# A nanobody against a family 53 carbohydrate-binding module

The target is a family 53 starch/carbohydrate-binding module from Eubacteriales, possibly one domain of a larger protein. The site lies mostly on its β-strands, with a few loop residues alongside.

Target sequence: MNGGKYAQYGVYCNPEVVEKGKVVNLTYEGILAQHGADRVFACIGYGPNTRWTDVSFIEMRKVGPQKFESQFAVTSKGNLNVAFKDSAGHWDNNNGQNYVFASK

The binder is a 124-residue nanobody, numbered sequentially rather than by an antibody scheme.

Starting sequence: QVQLVESGGGLVQAGGSLTLSCVASGRTSSIKGMGWFRQAPGKEREFVAAIRWSSGSTNYADSVKGRFTISRDDAKNTVYLQMNSLKPEETAVYYCAADRFRDGRGSIFVADYWGQGTQVTVSS

Co-folded model of the target and the binder:
Amino acid sequence: MNGGKYAQYGVYCNPEVVEKGKVVNLTYEGILAQHGADRVFACIGYGPNTRWTDVSFIEMRKVGPQKFESQFAVTSKGNLNVAFKDSAGHWDNNNGQNYVFASK
Amino acid sequence: QVQLVESGGGLVQAGGSLTLSCVASGRTSSIKGMGWFRQAPGKEREFVAAIRWSSGSTNYADSVKGRFTISRDDAKNTVYLQMNSLKPEETAVYYCAADRFRDGRGSIFVADYWGQGTQVTVSS
């Protein structure tokens, strides 16, 4: 796993700079997974982090004991914003900052 | 649990046409949509077209609108990509993908399954 903007939080986006129409691989091995979540959902949106557009809620695929992945097509211009939720309603939103990936 | 097999790739001259097919097998009742992506050497995999299984609703990359058509045969669990007026820059491996998880907000394709790909080469 390459180092990344949020590697210390177990959150990875490959590529780290997103583009409308391209596929990204989102990986989660953060606090929800570390504390035993059996299902993890990514809430994603685009544009300013204070006003997301094209919001989607994706159930991620468990690929290891504490690791989840999803591959998806980027649908809008603007930064990709991400927060995570488990099936028990706990959030990992980076203390309200969310996980933000630049766009080109 | 779902296997996707592409066919129909090959060599074609610029301006020509090809039809790609993708057959899904296995636990296909869980498929909510199917689509096509492509990846040229050294480039990122990009979206080409998708179709929702229940509604037949289609979506296309801007670069292919008007030239490519995605369609389906529900009885055969097959999706087709008709590619017309092909350009040399469309040379790529074309991948079929299937989406099992969709939140109903209409905009995202989540690629839960991939085929192995079929090569399309467009000569100038």

All structures and binding effects here come from computation, not experiment. Each mutant changes only the nanobody and is compared with the baseline, the best design so far.

Initially, the nanobody's framework residues Phe37, Glu44 to Phe47, and Trp114 meet the target around Gly21, Lys22, Val23, Gln71 and Ala73. Its third complementarity-determining loop, CDR3, contacts the target through residues 108 to 111.

## The CDR3 loop

The first mutant combines Arg105→Gly and Val110→Ile. Arg105 grazes target Val55 and Ser56, while Val110 packs against target Ile58. The takeaway is that predicted binding deteriorates sharply. No reliable bound arrangement emerges, so added flexibility at 105 and added bulk at 110 are only possible explanations.

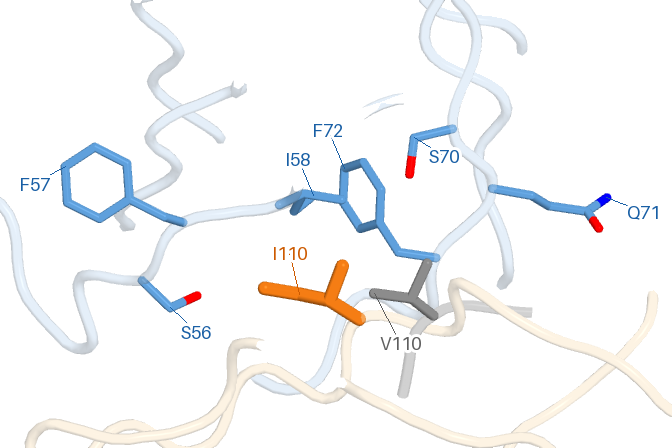
Val110→Ile near target Ile58 and Phe72, with the old side chain gray, the new one orange and target residues blue. Only one of the repeated predictions is pictured each time, with dashes for its possible hydrogen bonds; the text follows the consensus of the predictions, so the two can differ.

The next mutant carries Arg105→Ser, Phe109→Val and Val110→Tyr. Of the original residues, Phe109 shares a backbone hydrogen bond with target Ala73. With these in place, the binder is predicted to fall far below the baseline. Its placement is uncertain; tyrosine may be too large for the space beside target Ile58.

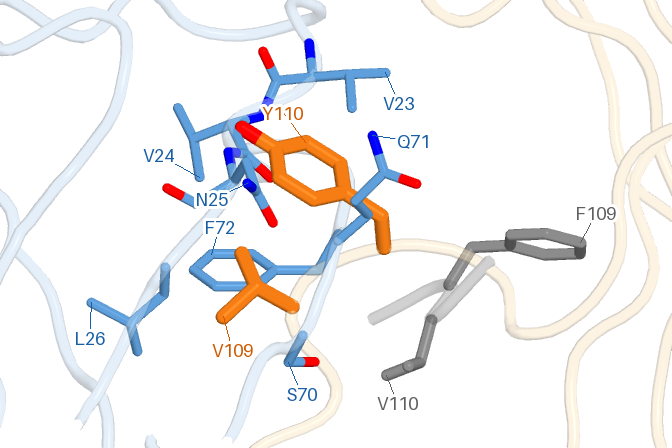
Val110→Tyr and Phe109→Val, overlaid on the baseline pose, with target Val23, Gln71 and Phe72.

Phe101→Ile and Ile108→Val come next. Phe101 has no steady target contact, whereas Ile108 nestles among target Ile44, Ser56, Ile58 and Phe72. This mutant loses much of its predicted affinity and has no dependable pose. Valine could fill that hydrophobic patch less well, or the change at 101 could disturb the loop.

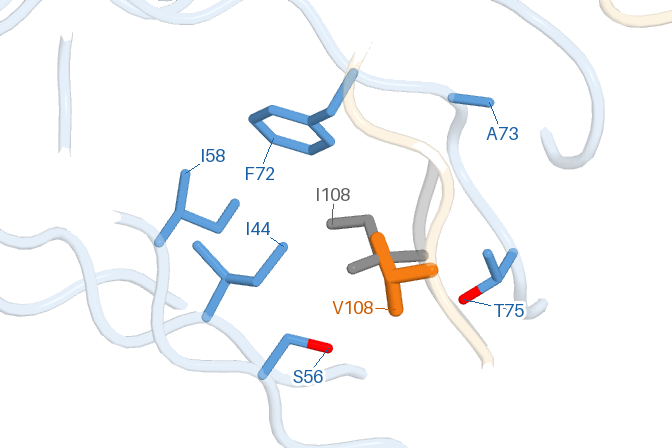
Ile108→Val, overlaid on the baseline pose, with target Ile44, Ile58 and Phe72.

Arg102→Pro, Arg105→Leu and Ser107→Asp alter residues with little or no contact; Ser107 brushes target Asp54, Ser56 and Thr75. The result is a steep decline in computed binding. The complex is too uncertain to interpret, although proline restricts the backbone and aspartate might repel target Asp54.

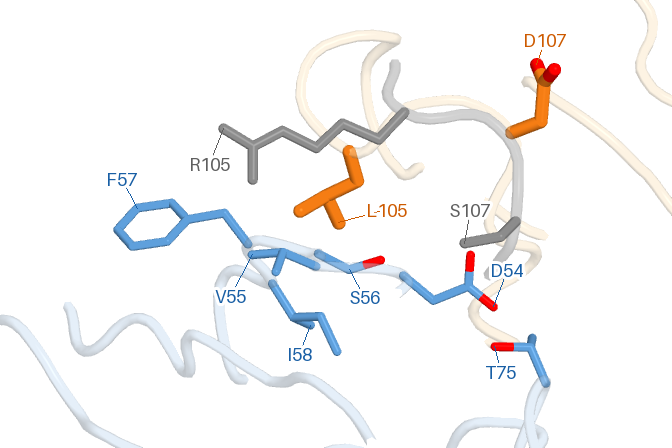
Arg105→Leu and Ser107→Asp, overlaid on the baseline pose, with target Asp54, Val55 and Ser56.

Ile108→Val, Phe109→Thr and Val110→Asp replace three neighbors that contact target Phe72, Ala73 and Ile58, respectively. With them, the binder is expected to underperform the baseline badly. No convincing pose forms, perhaps because burying a charge against target Ile58 is costly.

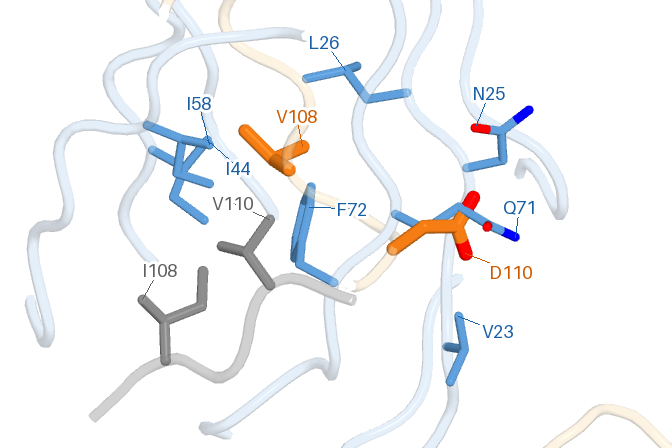
Ile108→Val and Val110→Asp, overlaid on the baseline pose, with target Ile44, Ile58 and Phe72.

Another mutant combines Arg102→Phe, Gly106→Ser and Ser107→Gly. Of the original three, only Ser107 regularly reaches the target, and lightly. This mutant loses predicted affinity by a wide margin and cannot be placed reliably. The original contacts do not explain why, though relocating a glycine could reshape the loop.

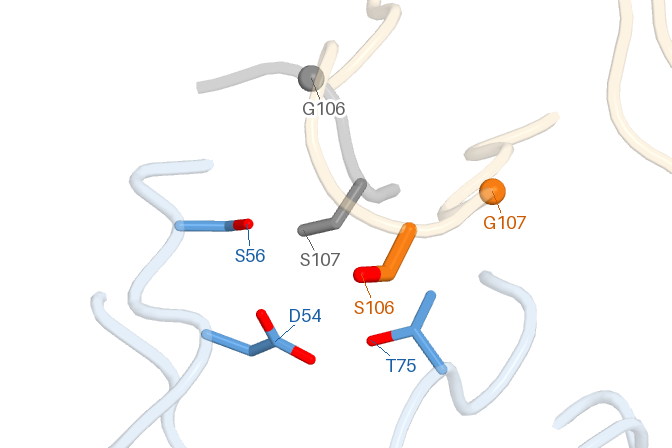
Gly106→Ser and Ser107→Gly, overlaid on the baseline pose, with target Asp54, Ser56 and Thr75.

Ile108→Val is now paired with Phe109→Arg, changing the residue on the target's hydrophobic patch and the one bonded to target Ala73. The upshot is much weaker modelled binding, without a trustworthy pose. Arginine can make the same backbone bond, so the fault may lie in side-chain packing at either position.

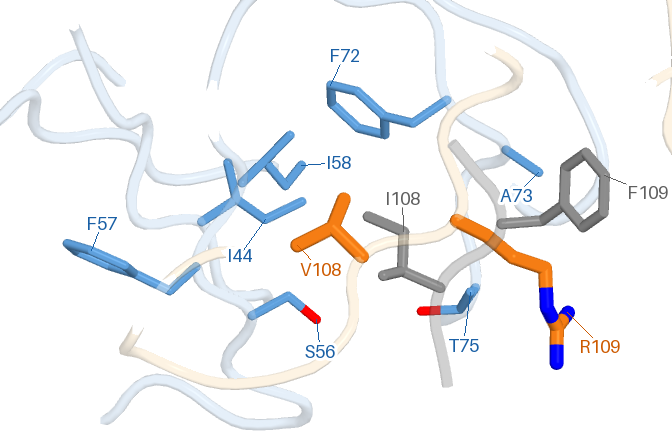
Ile108→Val and Phe109→Arg, overlaid on the baseline pose, with target Ile58, Phe72 and Ala73.

## CDR2 and the strand contacts of CDR3

The following mutant carries Trp53→Leu, Ser107→Arg and Ala111→Ile. Trp53, in CDR2, has no steady target contact, Ser107 skims the surface, and Ala111 shares a backbone hydrogen bond with target Gln71. With these in place, the binder is predicted to outbind the baseline by far. All three are carried forward as the new baseline.

Ile111 keeps the backbone bond and adds packing against target Val23, Gln71 and Phe72. Leu53 and Arg107 add no contacts, and framework Arg45 loses its backbone bond and packing with target Val23. A larger hydrophobic group covering surface that alanine cannot reach is the likeliest source of the gain, although no mutant isolates it.

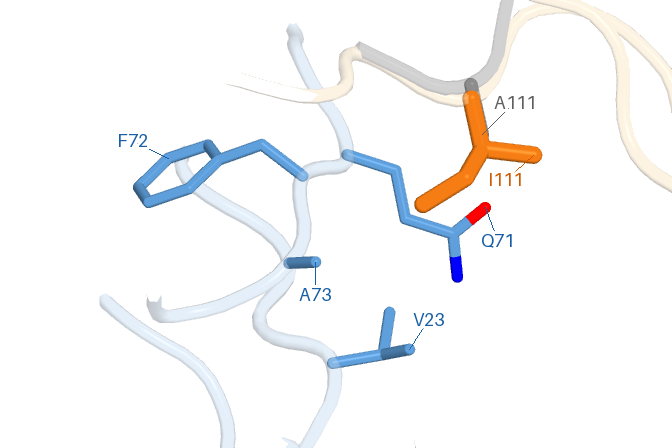
Ala111→Ile with target Val23, Gln71, Phe72 and Ala73.

Arg105→Lys and Gly106→Asn change two residues that now both graze target Val55 and Ser56. This mutant roughly keeps its predicted affinity, and the baseline stands. Neither new residue holds a steady contact, suggesting that those light touches contribute little.

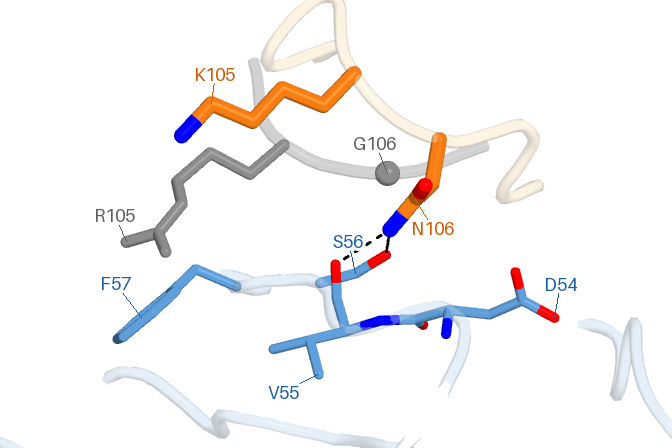
Gly106→Asn and Arg105→Lys with target Asp54, Val55, Ser56 and Phe57.

Gly106→Lys and Val110→Gly alter one peripheral residue and one that rests on target Ile58. The takeaway is that computed binding deteriorates greatly. Lys106 packs against target Ser56, but Gly110 loses the Ile58 contact and only brushes target Gln71 and Phe72. Losing that hydrophobic side chain probably outweighs the new contact.

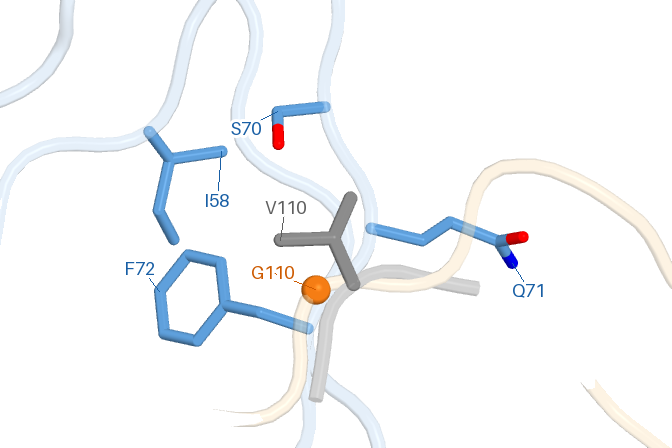
Val110→Gly with target Ile58, Ser70, Gln71 and Phe72.

Arg105→Lys returns with Phe109→His, at the position bonded to target Ala73. With this pair, the binder is expected to trail the baseline by far. The backbone bond survives and Lys105 forms a salt bridge with target Asp54, but the binder's Ile108 loses its packing on target Ile58 and Phe72. Since Lys105 was tolerated earlier, histidine is the stronger suspect: Phe109 may help position its neighbor.

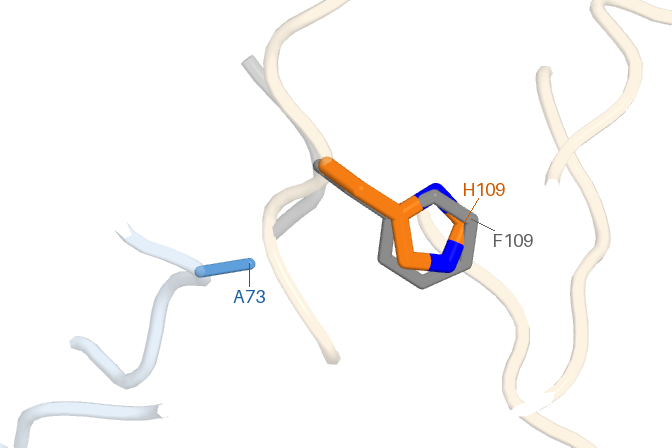
Phe109→His with target Ala73.

Ile108→Thr and Val110→Leu replace both residues that pack on target Ile58. This mutant retains about the same predicted affinity and is not adopted. Thr108 hydrogen-bonds to target Ser56 and still packs on target Phe72, while Leu110 covers Ile58. The polar bond may compensate for reduced packing, an option that similarly sized valine lacks at 108.

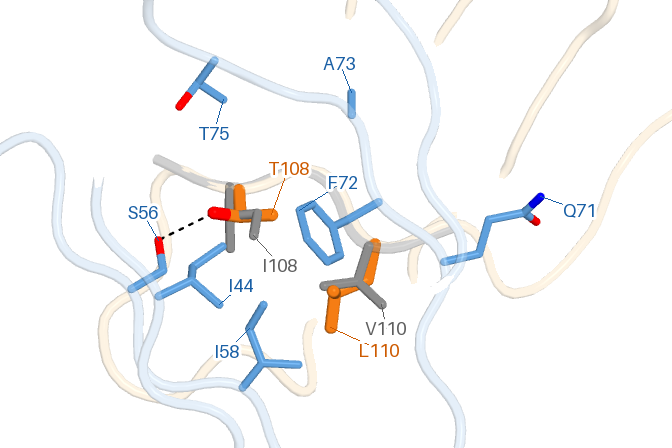
Ile108→Thr and Val110→Leu with target Ile44, Ser56, Ile58 and Phe72.

Arg105→Ile, Gly106→Leu and Ile108→Glu change two glancing contacts and the residue on the hydrophobic patch. The result is a severe drop in modelled binding. No credible pose remains, plausibly because charged glutamate is poorly suited to target Ile44, Ile58 and Phe72.

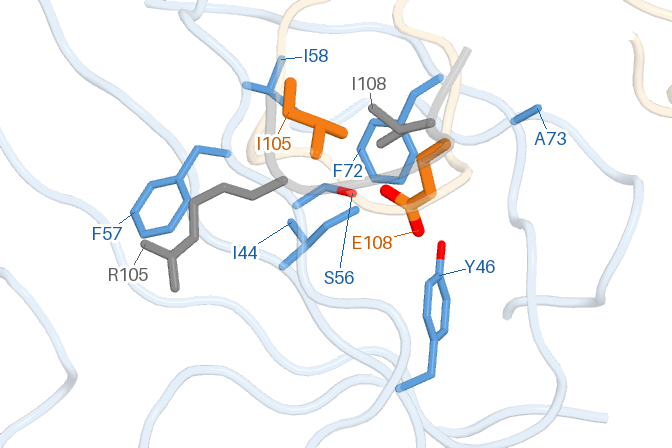
Ile108→Glu and Arg105→Ile, overlaid on the baseline pose, with target Ile44, Ile58 and Phe72.

Phe109→Leu and Ile111→Phe alter the residues with backbone bonds to target Ala73 and Gln71; Ile111 also supplies packing. With both in place, the binder is predicted to underperform the baseline greatly. Those bonds persist, but Phe111 loses target Phe72 and gains a backbone hydrogen bond to target Arg61. The pose shifts, taking framework Phe37 off target Ala73 and Glu44 off target Lys22, and bringing the binder's Arg45 near the like-charged Arg61. The aromatic ring may fit poorly at 111, though Leu109 could contribute.

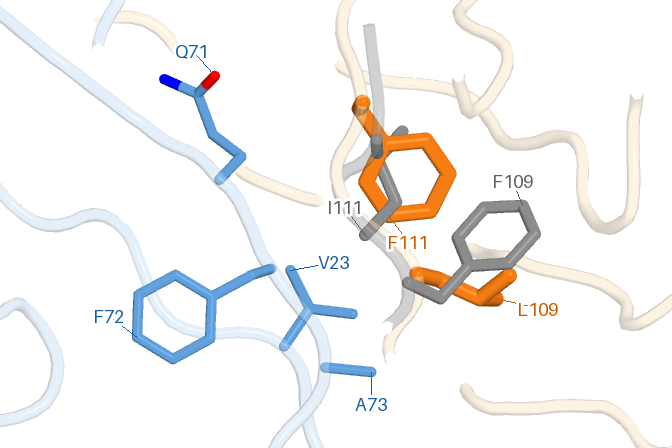
Ile111→Phe and Phe109→Leu with target Val23, Gln71, Phe72 and Ala73.

## The loop's edge and flanks

Gly106→Trp and Arg107→Gln change residues that lightly touch the target around Ser56. This mutant holds its predicted affinity at about the baseline level and is set aside. Hydrogen bonds involving backbone atoms now link binder residues 106, 107 and 108 to target Thr75, and Gln107 to target Tyr46. Gln107 also packs on target Asp54. These additions may merely repay the cost of displacing water.

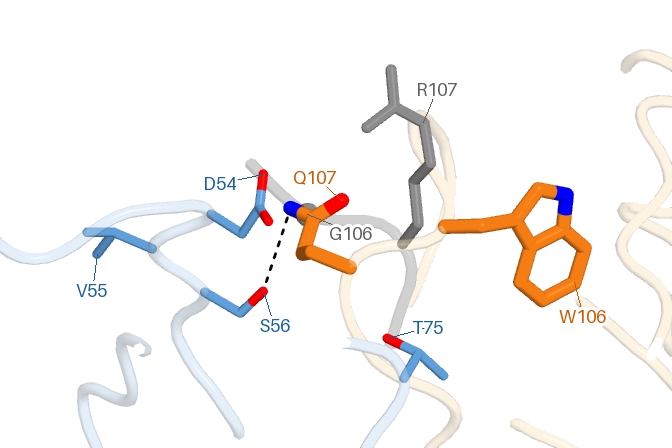
Arg107→Gln and Gly106→Trp with target Asp54, Val55, Ser56 and Thr75.

Val110→Ile and Ile111→Gly change the residue against target Ile58 and the one against target Val23, Gln71 and Phe72. The upshot is that expected binding deteriorates markedly, with no reliable pose. Glycine removes the packing side chain and may loosen the backbone, but Ile110 also appeared in an earlier poor mutant.

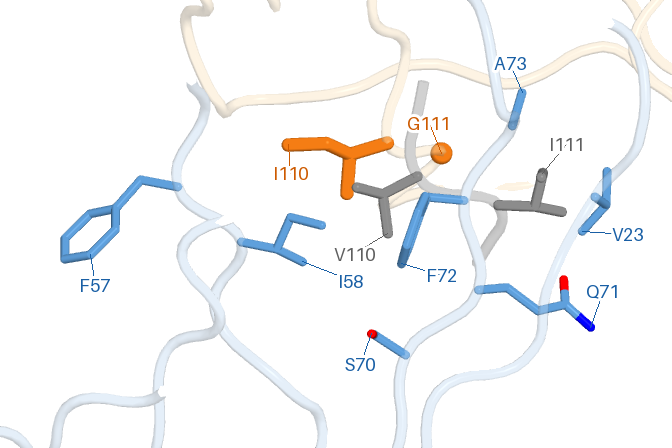
Val110→Ile and Ile111→Gly with target Val23, Ile58, Gln71 and Phe72.

Gly106→Thr and Ile111→Leu alter a light contact near target Ser56 and the packing around target Val23. With them, the binder is predicted to fall well short of the baseline. Leu111 keeps all of isoleucine's partners and Thr106 still grazes target Ser56, so the contacts do not explain the loss. Isoleucine's β-branched shape may suit a strand-like backbone better, or threonine may strain the loop.

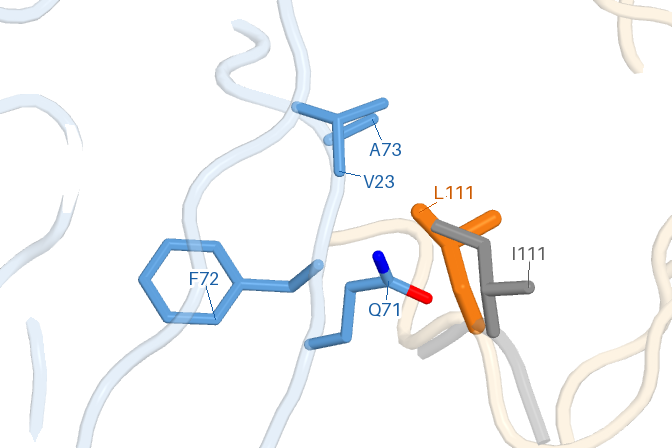
Ile111→Leu with target Val23, Gln71, Phe72 and Ala73.

Phe101→Thr and Gly104→Thr replace two residues without steady target contacts. This mutant gains predicted affinity, and both mutations are kept. Thr101 only brushes target Phe57, and Thr104 target Ser56. Such light contacts hardly explain the gain, which may instead reflect a better-organized loop.

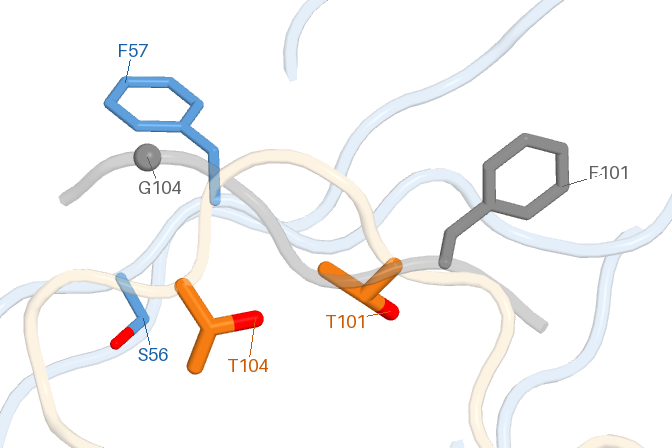
Phe101→Thr and Gly104→Thr with target Ser56 and Phe57.

## The complete interface

The best design carries Trp53→Leu, Phe101→Thr, Gly104→Thr, Ser107→Arg and Ala111→Ile. It is predicted to bind far better than the starting nanobody, with a confidently modelled interface.

Final sequence: QVQLVESGGGLVQAGGSLTLSCVASGRTSSIKGMGWFRQAPGKEREFVAAIRLSSGSTNYADSVKGRFTISRDDAKNTVYLQMNSLKPEETAVYYCAADRTRDTRGRIFVIDYWGQGTQVTVSS

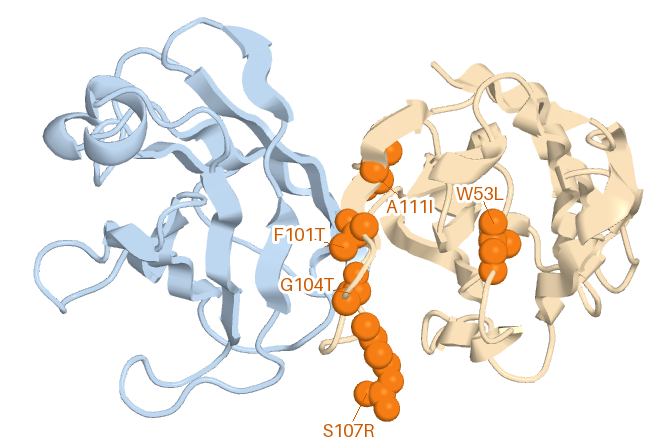
The final complex, with the target pale blue, the binder pale orange and side chains that differ from the start as orange spheres.

The predictions favor a binder that combines backbone hydrogen bonds with closely fitted hydrophobic side chains. Binder positions 109 and 111 bond to target Ala73 and Gln71, with phenylalanine preferred at 109 and isoleucine at 111, where it covers target Val23 and Phe72. Isoleucine at 108 and valine at 110 suit the patch around target Ile58, and threonine with leucine is a comparable pair.

The framework completes the modelled interface. Phe37 packs on target Val23 and Ala73, Phe47 bonds to the backbone of target Gly21, and Trp114 hydrogen-bonds to target Gln71. Glu46 forms a salt bridge with target Lys22, while Glu44 remains near the like-charged target Glu19.

Because every mutant combines changes, individual preferences remain inferences. The predictions argue against acidic residues at 108 or 110, glycine at 110 or 111, and replacing Phe109. They favor preserving the packing of residues 108 to 111 over adding polar contacts at the edge.